Nanobody variants against an MpsC domain protein

One glutamine, on a helix of the target, met residues from all three binding loops of our starting nanobody. The target was the Na+-translocating membrane potential-generating system MpsC domain-containing protein from Nitrospirota. Every structure and every verdict on binding here came from computation, not experiment.

The target sequence was: MSSGRTKGDMEAAMRTAVIKFEQEFMGRGPDDVKAFIVRDQVLIRLKGVLTPAERQLAKTADGIDMVKRLRQNLIAQGRDKLCEQISQITGVKATALFTDIDAQIGERVIVFALEKDLEALVR

The starting nanobody was: DVQLVESGGGLVQPGGSLRLSCAASGFTFSLNEMGWFRQAPGKEREFIGSIPLIVGYVFYAVSEKGRFTISRDNSKNTLYLQMNSLRPEDTAVYYCAASEGYVLGGDFDYWGQGTLVTVSS

The two are predicted to dock like this:
């Protein structure tokens, strides 16, 4: 008898984990998070991710660069924790994390590569 | 080795409440997930819910949402099952379970001996 986890349950749990991660590591929780399980990947789309200070900084090209570098450094510090959380939620090891942020619109994408096709393991 | 010991079972009247405990000992640092199952006489073992160790999200079986709450105390390595509004059909042996690996696609690795809950008027 498996744990009974649905795709929707896992997506909700991942949404919760990512919101908490953003609050702890970035200083602000996002306005919206959506999680999508797509075969052997998990796509997380975050909206409203910038702090007020980052939003002011992102008004210039240099400031956009600074925000991107700051966010890259911060997520690197929490990468292993977030991957482990995704692994425990999905029951499939997360082997890589890819991410980028668009500082002008305040959105981030995170993609986790999984060891197995999770979508094939769940319905 | 990991050992799981359930407690708190007993006789309770319909509509009553009961809190079960599962004390984990041994190599608990290697556990990824813990959960609760139950088995009524003559029936197959039924999943109630589980919680990944590093994540605060509880996965519940659809049939048990609203009456049962799973929580844990990391300082005591103890998992809890709070059962409210109990019904005679909740009569079963309740088992605590744990896994060292990731659970999807596999069974839980460790099981307690179980604690009997009887709901009877």
């Amino acid at each position: 008898m498996s744990s009974g986890r649905t795709k929707g349950d896992m997506e909700a749990a991942m949404r919760t984990a990512v919101i908490k991660f953003e609050q702890e590591f970035m200083g602000r929780g996002p306005d919206d998070v959506k999680a999508f399980i797509v075969r052997d990947q998990v796509l997380i789309r975050l909206k409203g991710v910038l702090t007020p200070a980052e939003r002011q900084l992102a008004k210039t090209a240099d400031g956009i660069d600074m925000v991107k570098r700051l966010r890259q450094n911060l997520i690197a510090q929490g990468r292993d924790k977030l991957c482990e959380q995704i692994s425990q939620i999905t029951g499939v090891k997360a082997t890589a994390l890819f991410t980028d942020i668009d500082a002008q619109i305040g959105e981030r994408v995170i993609v986790f590569a999984l060891e197995k096709d999770l979508e094939a393991l769940v319905r | 080795d990991v050992q799981l010991v359930e407690s708190g079972g007993g006789l309770v009247q319909p509509g009553g409440s009961l809190r079960l405990s599962c004390a984990a000992s041994g190599f608990t640092f290697s556990l990824n997930e813990m959960g609760w199952f139950r088995q009524a006489p003559g029936k197959e073992r039924e999943f109630i819910g589980s919680i990944p160790l590093i994540v605060g999200y509880v996965f519940y079986a659809v049939s048990e949402k609203g009456r049962f709450t799973i929580s844990r105390d990391n300082s005591k390595n103890t998992l809890y099952l709070q059962m409210n509004s109990l019904r005679p059909e909740d009569t079963a042996v309740y088992y605590c379970a744990a896994s060292e690996g990731y659970v999807l696609g596999g069974d839980f690795d460790y099981w307690g001996q179980g604690t009997l809950v009887t709901v009877s008027s």

With each chain numbered sequentially, rather than by an antibody scheme, that glutamine was Q88. Around it gathered the binder's N32 from CDR1, P52, L53 and I54 from CDR2, and Y102 from CDR3. Elsewhere, binder E33 formed a salt bridge with target R5, while binder Y57 and F59 lay against the helix carrying target D9, A12 and A13. Each round made one or more replacements in the best design so far, the incumbent, and was judged against it.

Round 1. As far as binding the target went, L53T+F59W was predicted to be neutral. In CDR2, T53 hydrogen-bonded to target Q88 where leucine had used its backbone, and W59 added target M10 and I89 to the phenylalanine's contacts. Meanwhile, binder I54 lost its packing against target Q85, and binder Y57 left target A12. Gains and losses may have cancelled, and the starting design remained the incumbent.

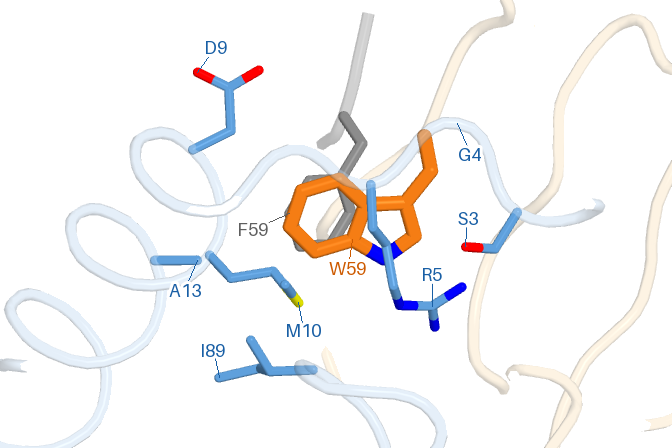
F59W is shown near target R5, D9, M10, A13 and I89, with the old side chain gray, the new one orange and the target's residues blue. Here and below, any dashes link polar atoms that lie close in one sampled model; the discussion ignores those that don't recur across predictions.

Round 2. P52N+I54Q on the target: a probable large impairment, by the model's estimate. N52 kept the proline's contact with target Q88 and added a hydrogen bond, but Q54 only grazed Q88, where isoleucine had rested across target E84, Q85 and Q88. The binder shifted, and its L53 lost the backbone bond to Q88. Losing either proline's rigidity or isoleucine's nonpolar surface could have unsettled CDR2.

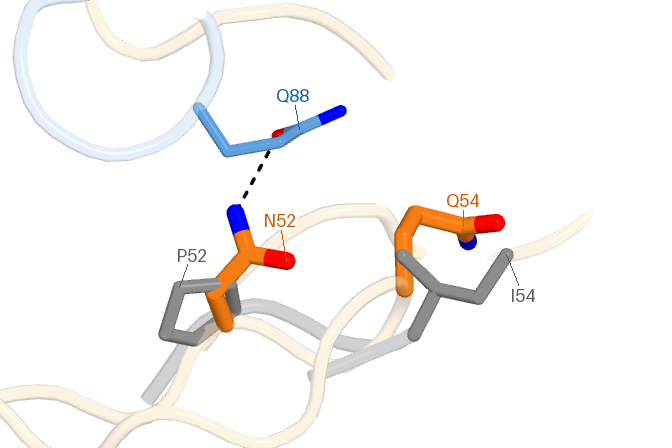
P52N+I54Q is shown beside target Q88, with the old binder laid onto the new pose.

Round 3. S50L appeared strongly detrimental to predicted binding. This CDR2 serine had only brushed target R5, yet with leucine there the model could not place the binder reliably. Perhaps the position had little room for a larger side chain.

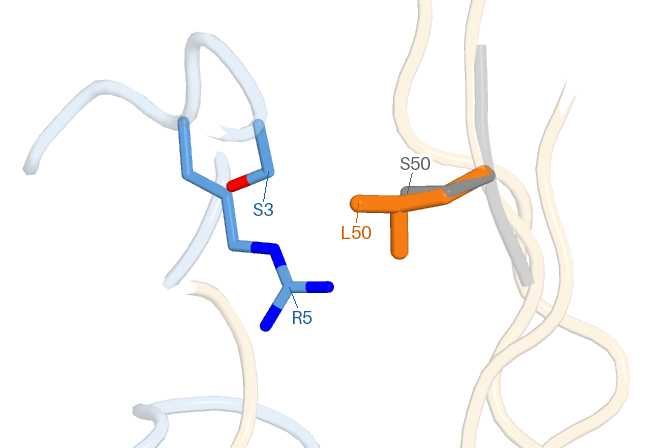
S50L is shown near target S3 and R5, laid onto the incumbent's pose.

Round 4. For S50Q, the model expected binding to fall steeply. Again, the serine's faint contact with target R5 gave way to a complex with no dependable arrangement. Since polar glutamine fared like nonpolar leucine, size seemed the likelier problem, and S50 stayed.

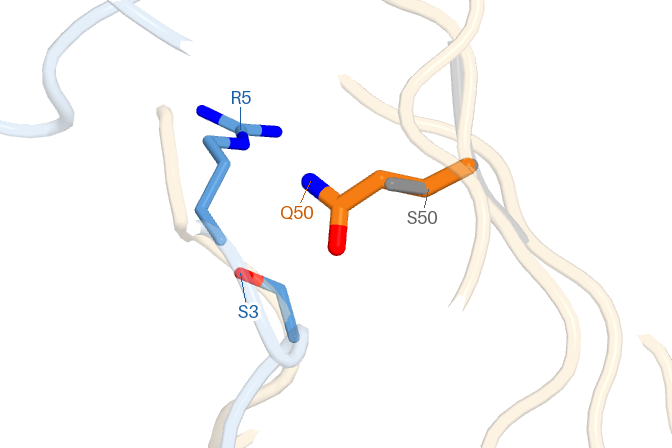
S50Q is overlaid on the incumbent's pose beside target S3 and R5.

Round 5. As far as modelled binding went, L53S was beneficial. Leucine had held target Q88 through a backbone hydrogen bond alone; serine kept that bond and added another to the same residue. A small hydroxyl suits a glutamine amide, which can both donate and accept hydrogen bonds, and this plausibly explained the gain. The variant became the incumbent.

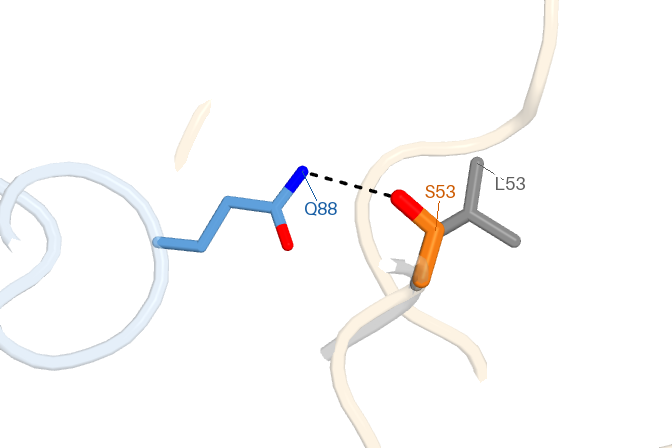
L53S is shown with target Q88.

Round 6. Y57N+G105D on the target: probable severe impairment of computed binding. In the incumbent, Y57 of CDR2 had covered target A12 and A13, and G105 of CDR3 had made a backbone hydrogen bond to target S3. The variant found no convincing placement. Asparagine offered less surface to the alanines, and aspartate allowed less backbone freedom than glycine, so either could have been responsible.

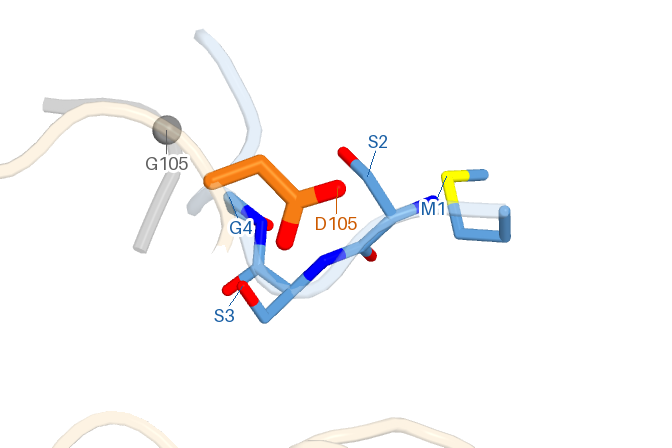
G105D is shown by target M1, S2, S3 and G4, laid onto the incumbent's pose.

Round 7. I54L+G56D appeared beneficial to binding in the model. L54 preserved the backbone bonds to target Q85 and Q88 and the packing against E84 and Q88, though not against Q85. Binder G56 had lacked a steady partner, whereas D56 formed a salt bridge with target K20. That charge pair was an attractive explanation, but neither replacement was tested alone. Both were carried forward.

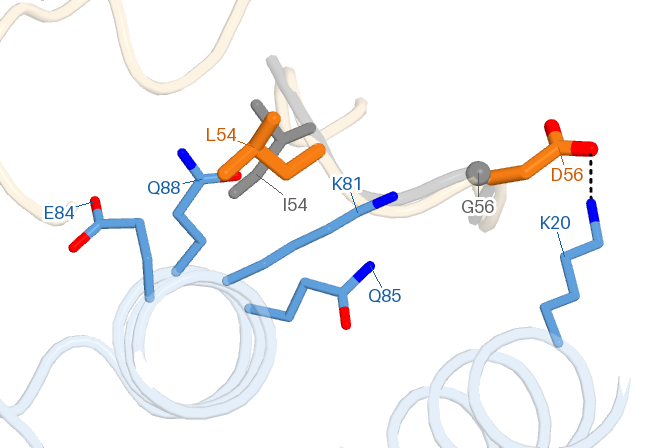
I54L+G56D is shown among target K20, E84, Q85 and Q88.

Round 8. For Y102S, the model expected binding to fall. The CDR3 tyrosine had hydrogen-bonded to target E84 and spread over E84, S87, Q88, G91 and K93; serine scarcely reached G91. Nearby, binder L104 traded target L121 for R5 and T90. Serine was probably too short to cover the patch, and the incumbent kept its tyrosine.

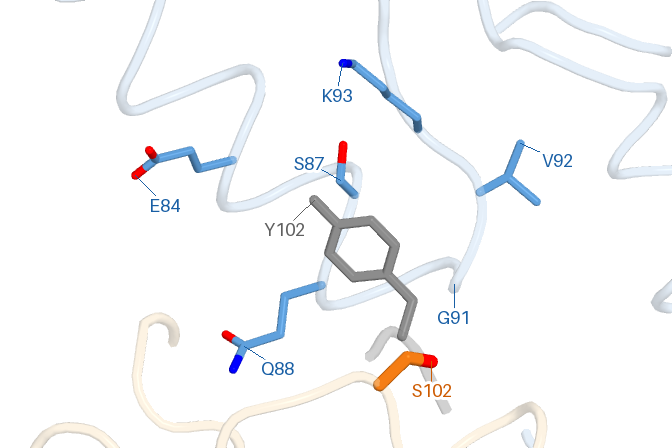
Y102S is shown against target E84, S87, Q88, G91 and K93.

Round 9. As far as binding the target went, Y102F+L104R was predicted to be highly detrimental. Lacking the hydroxyl, F102 lost the hydrogen bond to target E84, and it retained packing only with S87, G91 and K93. R104 merely skimmed target G91 and L121, where leucine had rested against L121. Putting a charge at that nonpolar contact may have been costly, although the pairing left the blame uncertain.

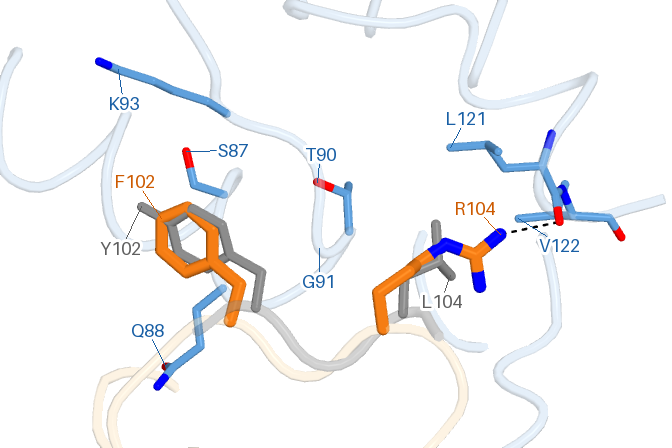
Y102F+L104R is shown with target S87, Q88, G91, K93 and L121.

Round 10. S53R on the target: a probable large impairment, according to the model. Arginine gained a salt bridge to target E84 but only leaned on Q88, giving up the serine's hydrogen bonds. Its binder neighbour L54 also lost both its backbone bond and its packing with Q88. The new charge pair apparently could not repay a loosened hold on the glutamine.

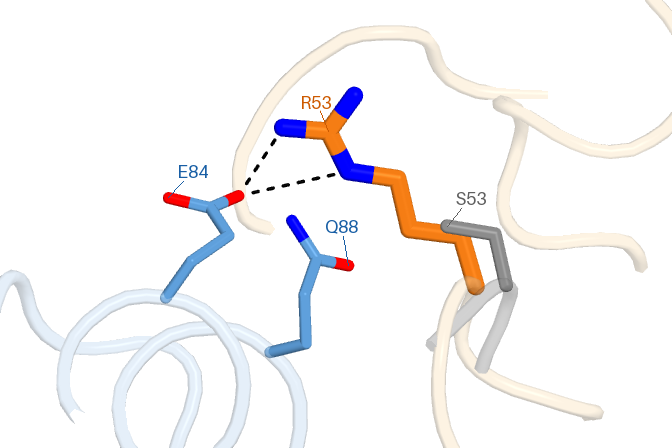
S53R is shown beside target E84 and Q88.

Round 11. F29S+N32Q appeared beneficial to computed binding. In CDR1, position 29 made no consistent target contact as either residue. N32 had hovered at the edge of target E84 and Q88, while Q32, longer by a methylene, hydrogen-bonded to Q88. The extra reach may have mattered, though an indirect contribution from S29 remained possible. This variant took over as the incumbent.

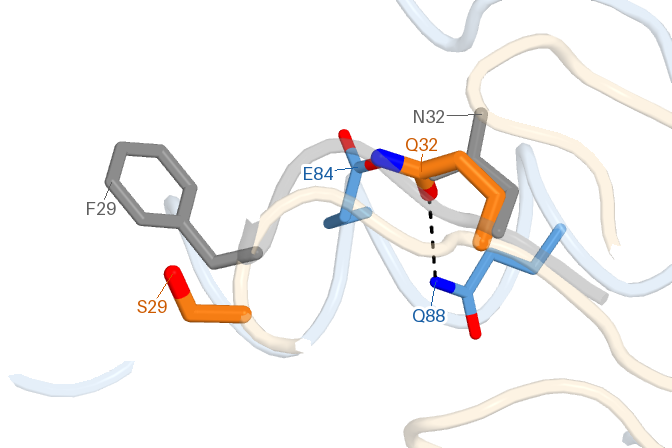
F29S+N32Q is shown with target E84 and Q88.

Round 12. For E33D+Y57R, the model expected binding to drop sharply. Binder E33 had paired with target R5, and Y57 had lain over target A12 and A13; the variant yielded no trustworthy complex. Aspartate kept the charge but shortened the reach, while arginine brought charge to a nonpolar patch. Either might have done the damage.

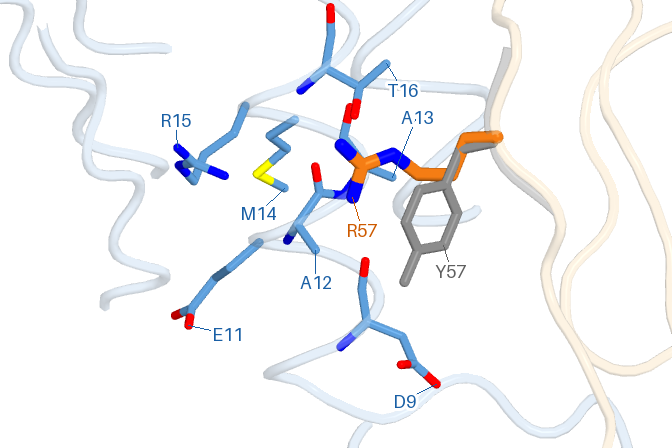
Y57R is shown near target D9, A12, A13 and T16, laid onto the incumbent's pose.

Round 13. As far as predicted binding went, V55Y+Y57W was very detrimental. Binder V55 had nestled against target Q85 and I89, with Y57 on the target's alanine pair. With both enlarged, the model could not settle on a binding position. Crowding between CDR2 and the target helices was a reasonable guess, with no new contacts to confirm it.

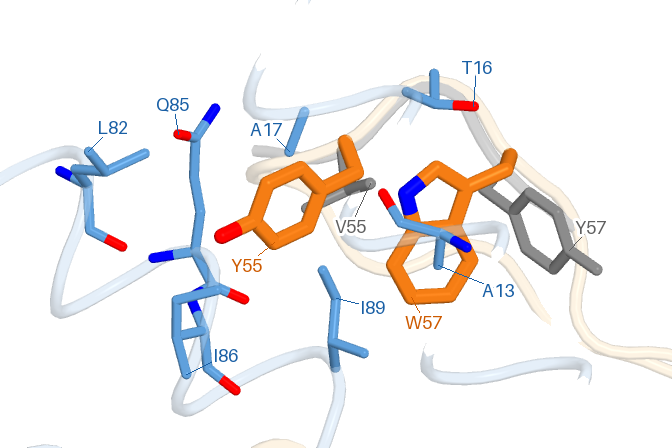
V55Y+Y57W is overlaid on the incumbent's pose among target A13, T16, A17, Q85 and I89.

Round 14. Y102L on the target: a probable wash in the model. Leucine gave up the hydrogen bond to target E84 and the packing with E84 and K93, but held S87, Q88 and G91 and picked up V92. Set beside the serine result, this suggested that covering the patch mattered more than the tyrosine's hydrogen bond. The incumbent stood, with Y102.

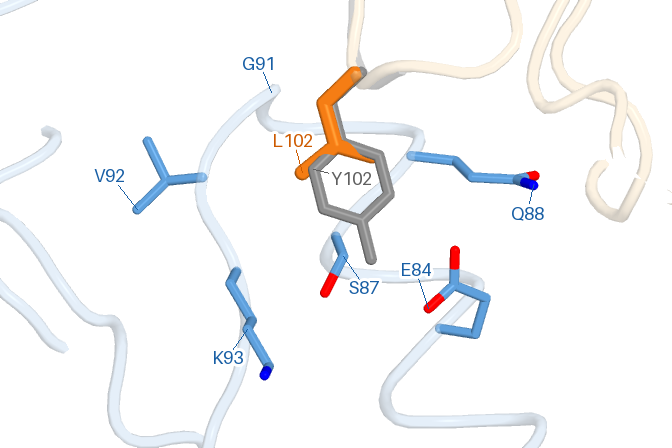
Y102L is shown against target E84, S87, Q88, G91, V92 and K93.

Round 15. E33R+P52E appeared severely detrimental to modelled binding. The salt bridge from binder position 33 to target R5 became a close meeting of positive charges. E52 made its own bridge to R5 and still touched target Q88, but relocating the acid did not rescue the design. Repulsion, loss of the proline, or both may have outweighed it.

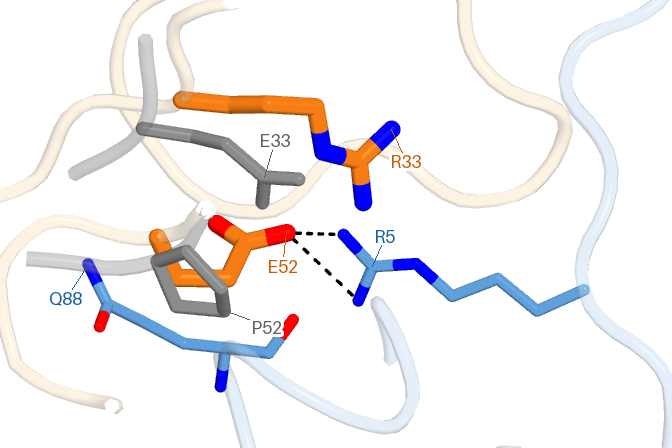
E33R+P52E is shown with target R5 and Q88.

Round 16. For E33K+Y102F, the model expected binding to decline. K33 lost the bridge to target R5 and found no regular partner, while F102 kept only target S87 from the tyrosine's broad footprint. The bridge from binder D56 to target K20 also disappeared. With losses so widespread, neither replacement could be singled out.

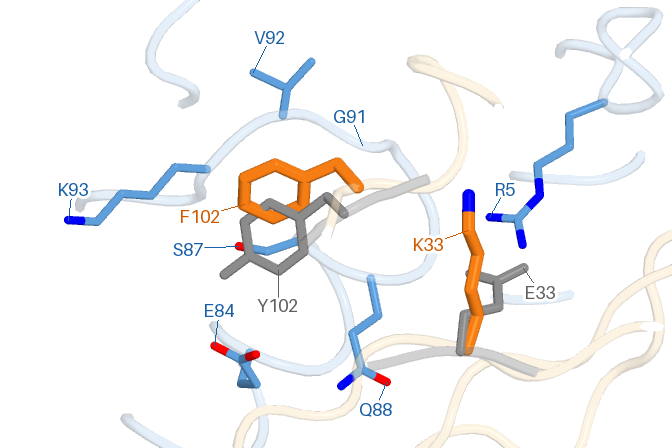
E33K+Y102F is shown with target R5, E84, S87, Q88 and K93.

Round 17. As far as binding the target went, P52I was computed to be strongly detrimental. Locally, isoleucine kept the contact with target Q88 and added I89. Farther away, however, binder Q32 lost its hydrogen bond to Q88, and binder D56 its bridge to target K20. Proline may have held CDR2 in a shape that aligned these contacts, an idea consistent with the poor showing of the pairs containing N52 and E52.

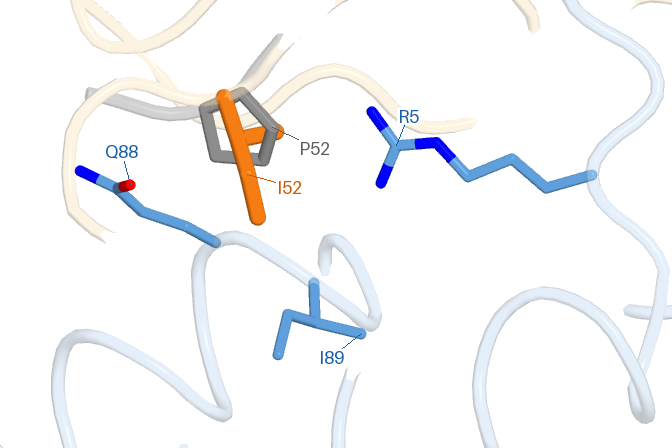
P52I is shown beside target R5, Q88 and I89.

Round 18. D56Q+F59M on the target: probable heavy impairment of predicted binding. Glutamine removed the charge that had paired with target K20, and flexible methionine replaced a ring seated against target R5, D9, A13 and I89. No reliable arrangement emerged, so the two costs could not be separated, and neither replacement was kept.

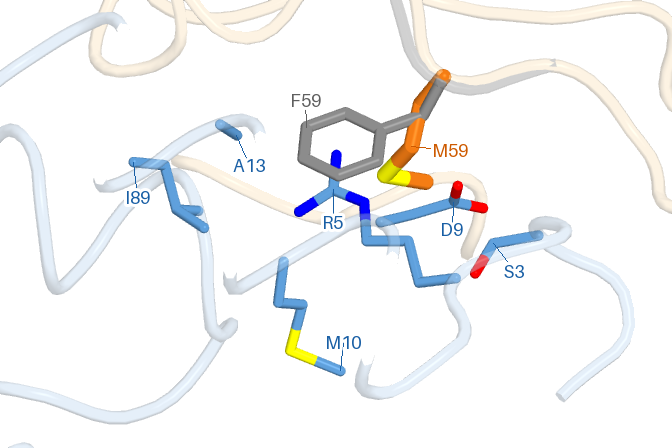
F59M is shown near target R5, D9, A13 and I89, laid onto the incumbent's pose.

The best design overall was the incumbent from round 11, carrying F29S+N32Q+L53S+I54L+G56D. It ranked far above the start in predicted binding, and its interface was modelled with confidence.

Its sequence was: DVQLVESGGGLVQPGGSLRLSCAASGFTSSLQEMGWFRQAPGKEREFIGSIPSLVDYVFYAVSEKGRFTISRDNSKNTLYLQMNSLRPEDTAVYYCAASEGYVLGGDFDYWGQGTLVTVSS

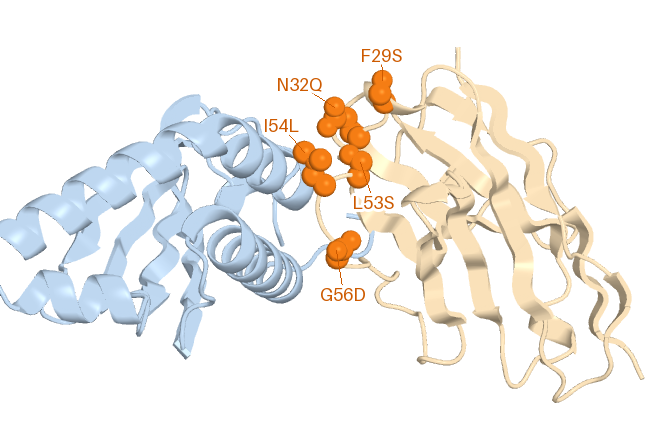
The whole final complex is shown with the target pale blue, the binder pale orange and the side chains that differ from the start as orange spheres.

So what did this target want from a binder? Above all, the predictions favored a close hold on target Q88, with a hydrogen-bonding glutamine at binder position 32, proline at 52, a small hydroxyl at 53, and an aliphatic residue at 54 whose backbone bonded to the helix. They also favored acids at binder positions 33 and 56, facing target R5 and K20. For packing, the preferred design had a compact valine at 55, aromatic rings at 57 and 59, and a substantial side chain at 102, where tyrosine and leucine ranked about equally.

The predictions argued directly against a bulky residue at binder position 50, isoleucine at 52, arginine at 53 and serine at 102. From paired replacements, and so less certainly, they also discouraged positive charge at 33, 57 or 104, and enlarging 55 and 57 together. A new contact tended to be favored only when the existing hydrogen bonds to target Q88 and the salt bridges survived it.